Antibody variants against a BrnT family toxin

The target is a bacterial toxin of the BrnT family, possibly a single domain of the full protein. The site combines a largely hydrophobic patch of strands, the neighbouring loops and an acidic C-terminal helix.

Target sequence: MKFEYDSEKSVSNHNKHGINFHEAQSLWEDPEYIEIPAITSDEPQFLVIGKINGKHWSGVITYRGECIRIISVRRSRKEEIDLYES

The binder is an antibody Fv, starting from: VH: QVQLQQSGPRLVRPSQTLSLTCAISGDPITNPFFDWSWIRQSPSRGLEWLGRTFAFRGWLNDYAVSVKSRITVNPDTSRNQFTLQLNSVTPEDTALYYCARLGFGASKPNPGFAYWGQGTLVTVSS VL: QSALTQPASVSGSPGQSITISCTGTSSDSDDRNRFSWYQQHPDKAPKVLLYKTSKRPSGVSSRFSGSKSGNTASLTISGLQAEDQADYHCSSLGPRNKFVFGGGTKLTVL

Co-folded model of the target and the binder:
Amino acid sequence: MKFEYDSEKSVSNHNKHGINFHEAQSLWEDPEYIEIPAITSDEPQFLVIGKINGKHWSGVITYRGECIRIISVRRSRKEEIDLYES
Amino acid sequence: QVQLQQSGPRLVRPSQTLSLTCAISGDPITNPFFDWSWIRQSPSRGLEWLGRTFAFRGWLNDYAVSVKSRITVNPDTSRNQFTLQLNSVTPEDTALYYCARLGFGASKPNPGFAYWGQGTLVTVSS
Amino acid sequence: QSALTQPASVSGSPGQSITISCTGTSSDSDDRNRFSWYQQHPDKAPKVLLYKTSKRPSGVSSRFSGSKSGNTASLTISGLQAEDQADYHCSSLGPRNKFVFGGGTKLTVL
């Protein structure tokens, strides 16, 4: 897997949510992660829900060819955890 | 218990739209823990997942790459059913079509495609 | 024709054990634990036998067991019975969390 992201957004995400986009790449190491489409108006986006070190994280991504562009990552909300654990 | 009942025409001409309906009993289509899928079966390709619809913060769709440009799956909450539309069909789309309920999740028991419709053999021929 | 490879056919005698393999195209480092197995009799919809590689739904005989080694899942049927004659399909979670199926295996009970 190849990843890309805005480095300033990665720093901002770490300050706001406690994870940068390099660390967030571990989300794709969860063999049980799920990906669903997100509601968008323009470029297609996807919500990825998985575990990193026993904690649930949700990432918003888009695809640029084969590359995964990470847009934001935060702790999963209740309904996202419920979907993952269903 | 959940049951899926299929309906729709069995003969479709090339270039037309294949349309099938799957009626759900025993579970609301809005149940957020499941998706509602279409799967087809042919001798040359075996079982092939086509796409799904599901309710999560609104209605979402997800389609197999092979049919993404031609497929639409639509939910109908008032009738508790969902439809398949496959545009611009060719004889290669001749298959036995199934609807199915699939569950999400990482850690709970989920039998996959535990609830299937009865199947509809659709022939695409002139 | 699929990302999952199964033998086209297998056969066994009543009382024997048989194993049906299902191999993905992923490397051995693919740690996904989401293999499922379905039994399909003629003119019937598939019925789930196993999910999450080895778990049986309620009502499925303990004669059906499953395992995984690397990217190869195995369905084992012990104590073969005449009613086990059917097609068997494996499935897994493919790229982008899309379902994929194997080509199917025809089991003949002789």

Structures and outcomes alike are computed rather than measured, with each effect drawn from a comparison of predicted interfaces. Numbering is sequential along each chain and follows no antibody scheme. Binder residues are labelled heavy or light, and all others belong to the target.

At the start, CDR-H2 spans strand residues Ile36 and Pro37 and helix residues Glu79, Glu80 and Leu83. CDR-H1 and CDR-H3 meet the end of the helix and the terminal Ser86, while the light chain lies along Tyr33 to Glu35 and against Tyr63. Each round alters the incumbent, the best design so far, and is compared with it.

1. Heavy Lys108Asn, in CDR-H3, is a large predicted loss. The lysine rests against Glu85 and Ser86 at the target's tail. Asparagine is shorter and uncharged, but the variant cannot be placed reliably on the target, so the contacts do not reveal why it suffers. The starting design remains the incumbent.

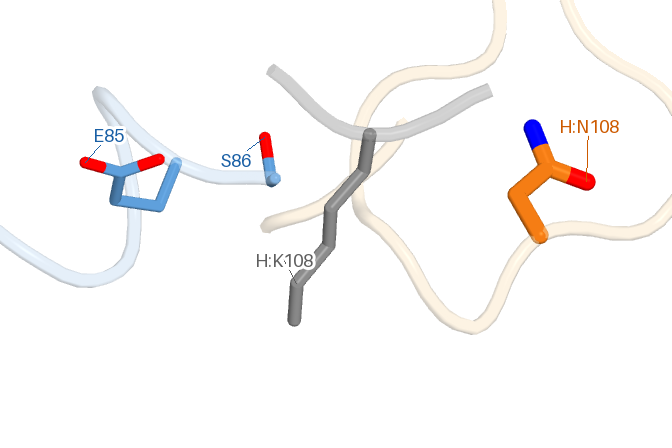
Heavy Lys108Asn overlaid on the incumbent's pose, with the old side chain gray, the new one orange, and target Glu85 and Ser86 blue. Each close-up shows one of several predicted models, with close polar atoms joined by dashes; the discussion ignores those that don't recur across predictions.

2. With heavy Phe56Leu in CDR-H2 and heavy Ser107Arg in CDR-H3, the design is predicted to bind far more weakly. The phenylalanine touches Ile36, Glu79, Glu80 and Leu83, and the serine hydrogen-bonds to Glu85. The new arrangement is uncertain. Leucine may cover too little surface, or arginine may crowd the tail, and the two effects cannot be separated.

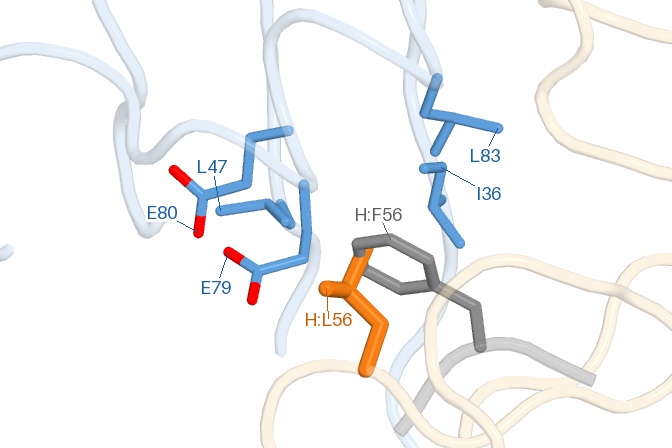
Heavy Phe56Leu among target Ile36, Leu47, Glu79, Glu80 and Leu83.

3. Heavy Arg57Thr, in CDR-H2, lowers predicted affinity. The arginine forms salt bridges with Glu79 and Glu80, although it also lies near the positive Arg74 and Arg77. The threonine variant has no dependable pose, but the result suggests that attraction to the glutamates outweighs the nearby repulsion.

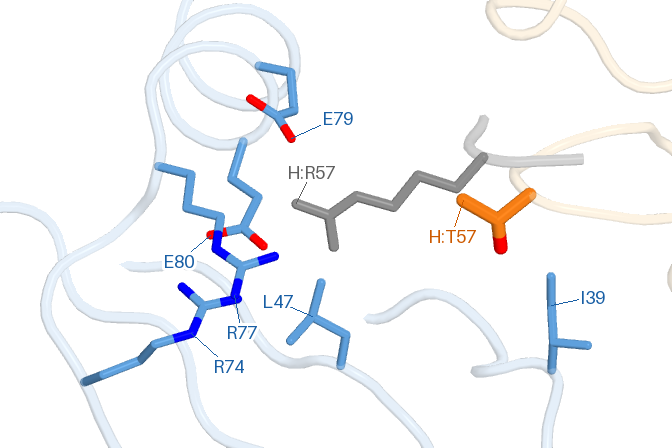
Heavy Arg57Thr with target Arg74, Arg77, Glu79 and Glu80.

4. Heavy Arg57His makes the design less likely to bind, by the model. Its placement is unresolved. Histidine is larger than threonine, yet shorter than arginine and mostly uncharged at neutral pH, so both results fit a need for a long, positive side chain facing Glu79 and Glu80.

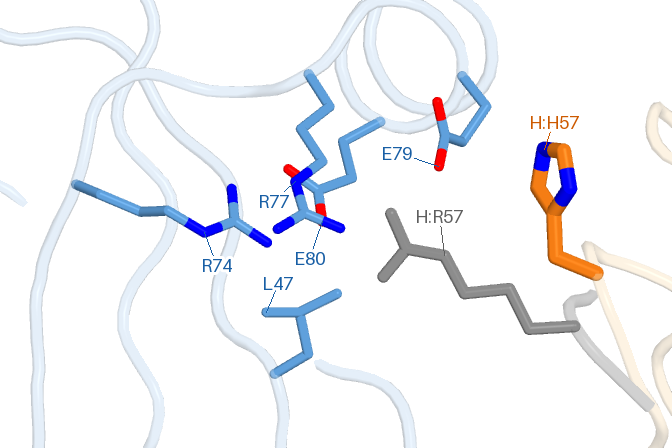
Heavy Arg57His overlaid on the incumbent's pose, near target Arg74, Arg77, Glu79 and Glu80.

5. Pairing heavy Phe56Leu with heavy Ala106Val, in CDR-H3, gives a predicted loss. The alanine touches Glu32 and makes a backbone hydrogen bond with Tyr84. Branched valine might disturb this close approach, while leucine again removes the ring between strand and helix. Without a trustworthy structure or a single swap, neither can be blamed alone.

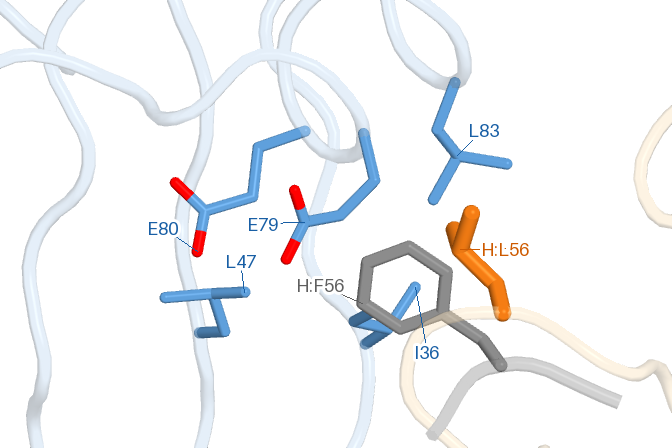
Heavy Phe56Leu overlaid on the incumbent's pose, with target Ile36, Glu79, Glu80 and Leu83.

6. Heavy Gly105Tyr and Ala106Asn, neighbours in CDR-H3, together lower predicted affinity. The glycine only grazes Leu83, Tyr84 and Ser86, beside the alanine's backbone bond. Both swaps add bulk where the loop runs close to the target, which may obstruct it, though the model offers no settled pose to confirm this.

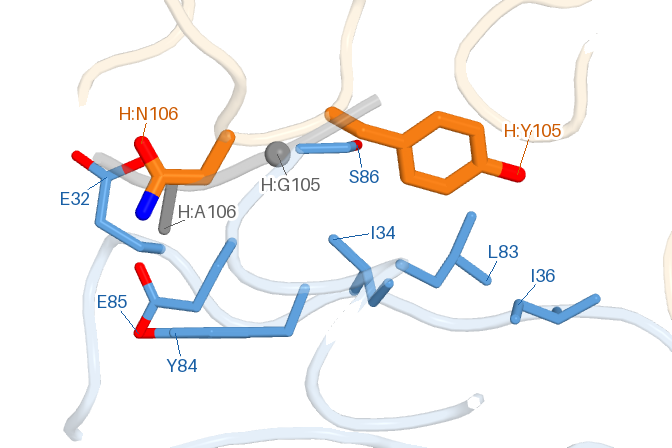
Heavy Gly105Tyr and Ala106Asn with target Glu32, Leu83, Tyr84 and Ser86.

7. A variant carrying heavy Phe54Tyr in CDR-H2 and heavy Gly105Ala is much less likely to bind, by the model. The phenylalanine lies on Ile36 and Pro37, a nonpolar surface where a hydroxyl could lack a partner. Replacing glycine also restricts the backbone of CDR-H3. Either could matter, and the new contacts cannot be read with confidence.

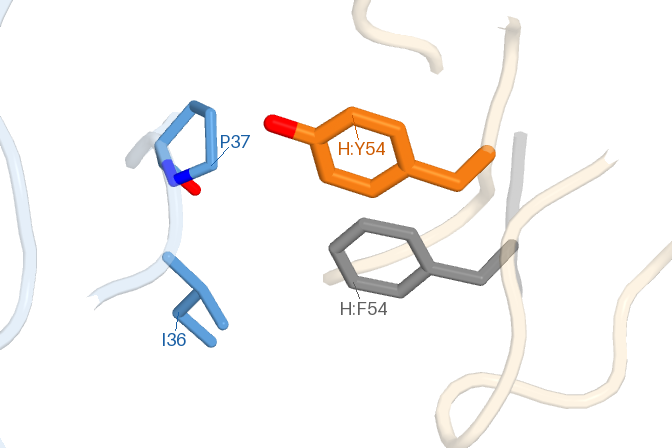
Heavy Phe54Tyr beside target Ile36 and Pro37.

8. Heavy Phe33Trp, in CDR-H1, combined with heavy Phe56Pro, brings a large predicted loss. Heavy Phe33 sits against Asp82 and Ser86, where tryptophan would need more room. Proline removes the broad contact surface of heavy Phe56 and constrains its loop. Both are plausible causes, but no reliable complex emerges. The starting design is still the incumbent.

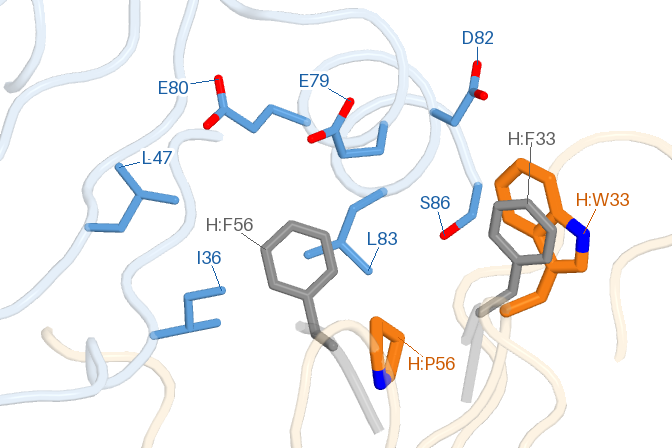
Heavy Phe33Trp and Phe56Pro overlaid on the incumbent's pose, with target Ile36, Glu79, Glu80, Asp82, Leu83 and Ser86.

9. With heavy Ala55Phe in CDR-H2 and heavy Leu102Gly in CDR-H3, the design is predicted to bind more tightly. Neither position holds a steady contact with the target before or after, so direct contacts do not explain the gain. One or both swaps may help the loops position their other residues. Both pass into the new incumbent.

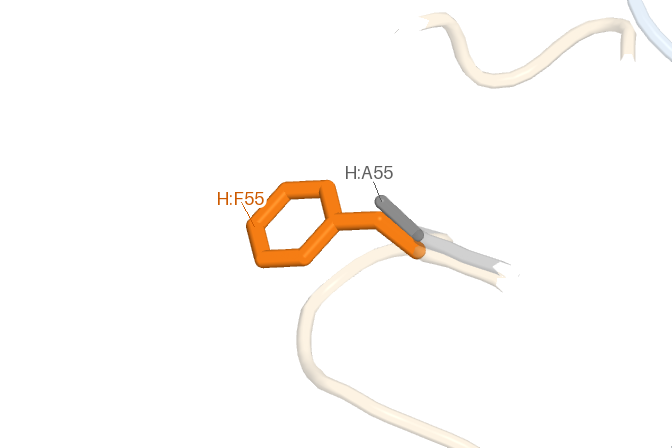
Heavy Ala55Phe, with no target residue close enough to draw.

10. Heavy Phe104Glu and Ser107Asp, both in CDR-H3, make predicted affinity far lower. In the incumbent, the phenylalanine lies against Ile36 and Leu83, and the serine's backbone bonds to that of Ser86. The variant's pose is doubtful. It trades a hydrophobic ring for a charge and brings two acids toward an already acidic region, which is probably costly. The pair is dropped.

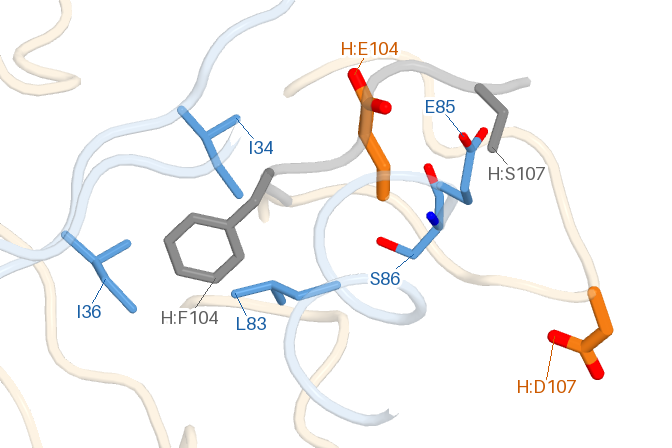
Heavy Phe104Glu and Ser107Asp overlaid on the incumbent's pose, with target Ile34, Ile36, Leu83, Glu85 and Ser86.

11. Light Arg32Ile, in CDR-L1, leaves predicted affinity about the same. The arginine leans on Tyr33 and hydrogen-bonds to its backbone, whereas isoleucine makes no lasting contact. A visible hydrogen bond can apparently contribute little, perhaps because water serves as well. The incumbent keeps its arginine.

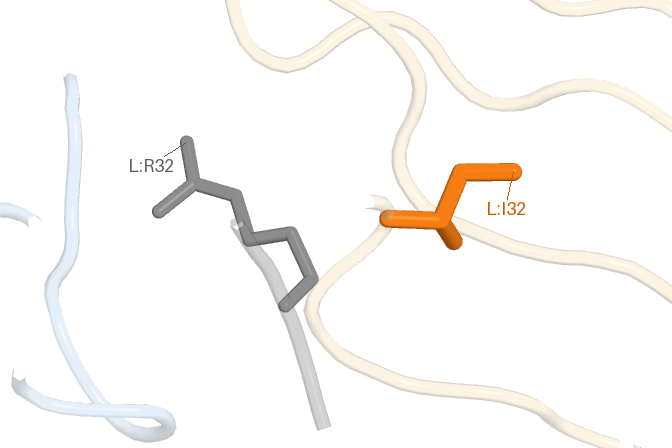
Light Arg32Ile, with the incumbent overlaid on the variant's pose and no target residue near enough to draw.

12. Heavy Phe33Tyr is a predicted loss. Both rings contact Asp82, Leu83 and Ser86, so a change of partners cannot account for it. The added hydroxyl may be awkward to fit or costly to strip of water at the end of the helix. Phenylalanine stays.

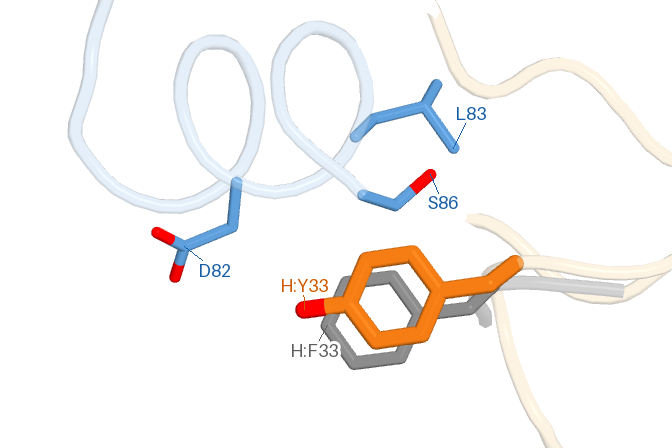
Heavy Phe33Tyr against target Asp82, Leu83 and Ser86.

13. Heavy Pro111Gly, in CDR-H3, raises predicted affinity. Neither residue has a steady contact with the target, but nearby heavy Lys108 now settles against Ser86, a contact present at the start and missing from the incumbent. Exchanging rigid proline for flexible glycine may let the loop fit the tail better. This variant becomes the incumbent.

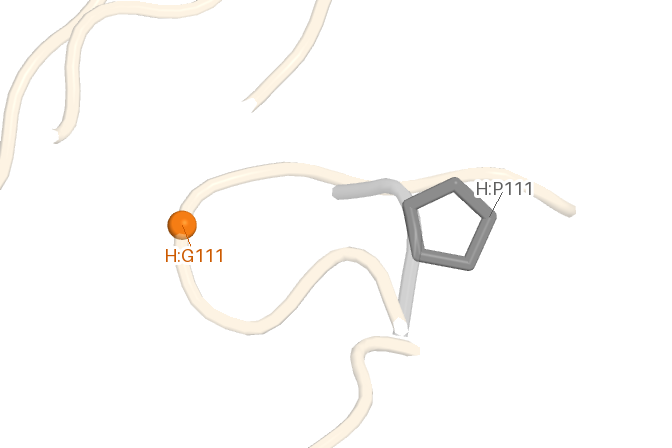
Heavy Pro111Gly, with the earlier binder overlaid on the variant's pose and no target residue near enough to draw.

14. Heavy Lys108Asn, now made in this incumbent, leaves predicted binding essentially unchanged. Asparagine touches Ser86 as lysine does and adds a backbone hydrogen bond to it. The same swap is a large predicted loss in round 1, so its effect depends on the surrounding sequence, possibly the new glycines in CDR-H3. Lysine is retained.

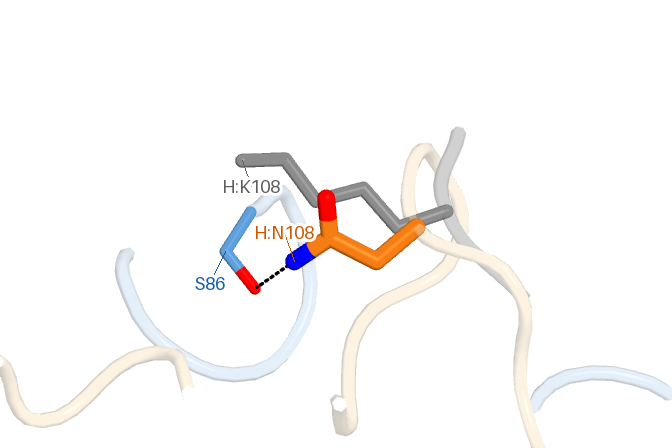
Heavy Lys108Asn beside target Ser86.

15. Light Ser29Phe and Arg34Lys, both in CDR-L1, give a predicted gain. Light position 29 has no steady target contact in either form, and lysine preserves the arginine's hydrogen bond to the Tyr33 backbone. The differences appear elsewhere: heavy Ala106 and Ser107 gain backbone bonds with Ser86, light Arg32 reaches Met1, and light Asn97 lets go of Glu35. This suggests a small shift in how the Fv sits, which cannot be assigned to either swap alone. Both are carried forward.

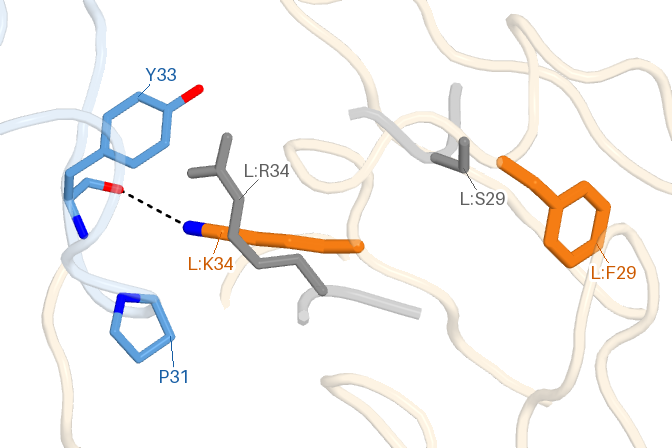
Light Ser29Phe and Arg34Lys with target Pro31 and Tyr33.

16. After light Lys52Arg, in CDR-L2, the design is about as likely to bind as before, by the model. Each side chain lies against Glu32 and forms a salt bridge with it, so either positive group seems to serve. The incumbent is unchanged.

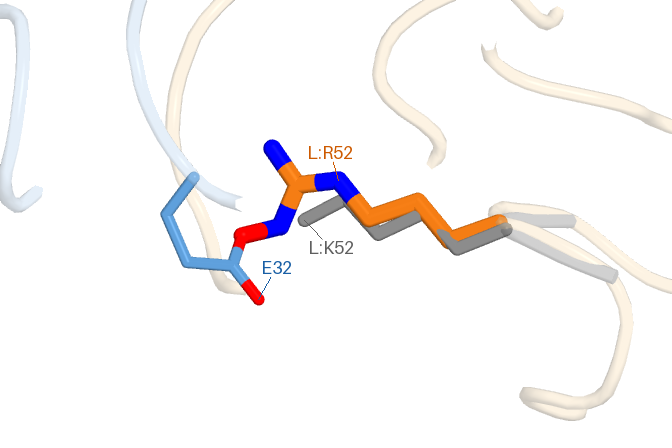
Light Lys52Arg beside target Glu32.

17. The heavy Phe33Pro variant is predicted to bind more weakly. Proline keeps the contact with Ser86 but gives up Asp82 and Leu83, and heavy Arg57 comes close to the like-charged Arg74. The small ring probably cannot cover the helix as phenylalanine does. The swap is not kept.

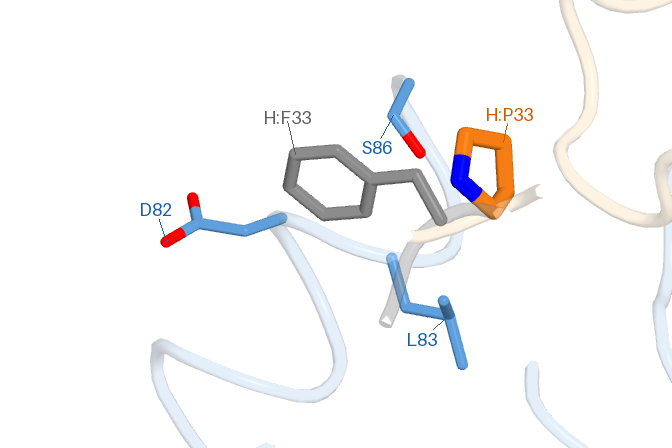
Heavy Phe33Pro with target Asp82, Leu83 and Ser86.

The best design overall is the incumbent from round 15. It carries heavy Ala55Phe, Leu102Gly and Pro111Gly with light Ser29Phe and Arg34Lys. Its interface is modelled with confidence, and it is predicted to bind far more tightly than the start.

Its sequence is: VH: QVQLQQSGPRLVRPSQTLSLTCAISGDPITNPFFDWSWIRQSPSRGLEWLGRTFFFRGWLNDYAVSVKSRITVNPDTSRNQFTLQLNSVTPEDTALYYCARGGFGASKPNGGFAYWGQGTLVTVSS VL: QSALTQPASVSGSPGQSITISCTGTSSDFDDRNKFSWYQQHPDKAPKVLLYKTSKRPSGVSSRFSGSKSGNTASLTISGLQAEDQADYHCSSLGPRNKFVFGGGTKLTVL

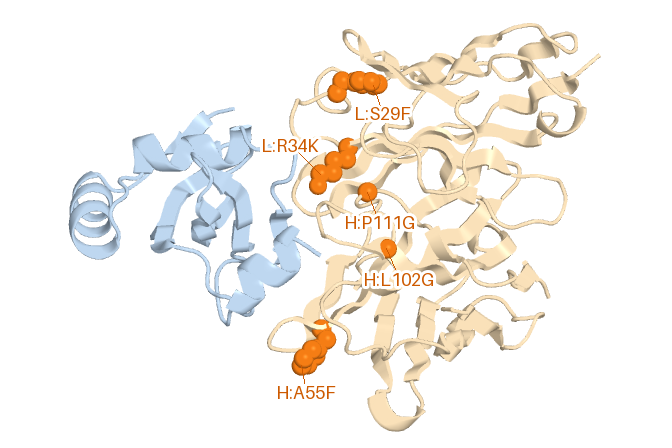
The whole final complex, with the target pale blue, the binder pale orange and the side chains that differ from the start as orange spheres.

Against this target, the predictions favor phenylalanines over the strands and helix: heavy Phe54 on Ile36 and Pro37, heavy Phe56 and Phe104 between Ile36 and Leu83, and heavy Phe33 at the helix end. The evidence is clearest for heavy Phe33, where tyrosine and proline each lower predicted affinity, since the other rings are changed only in paired swaps.

They also favor positive side chains opposite the target's acids. Arginine is preferred at heavy position 57, facing Glu79 and Glu80, while lysine or arginine suits light position 52, facing Glu32. In the final model, light Lys55 also pairs with Glu32 and light Arg96 with Glu66, though neither is varied.

In CDR-H3, the predictions favor small residues at heavy positions 105 to 107, where the backbone bonds to Tyr84 and Ser86, and glycine at heavy position 111, away from direct contact. They disfavor variants that add bulk or negative charge at heavy positions 104 to 107, alter the contacting phenylalanines, or remove the charge of heavy Arg57.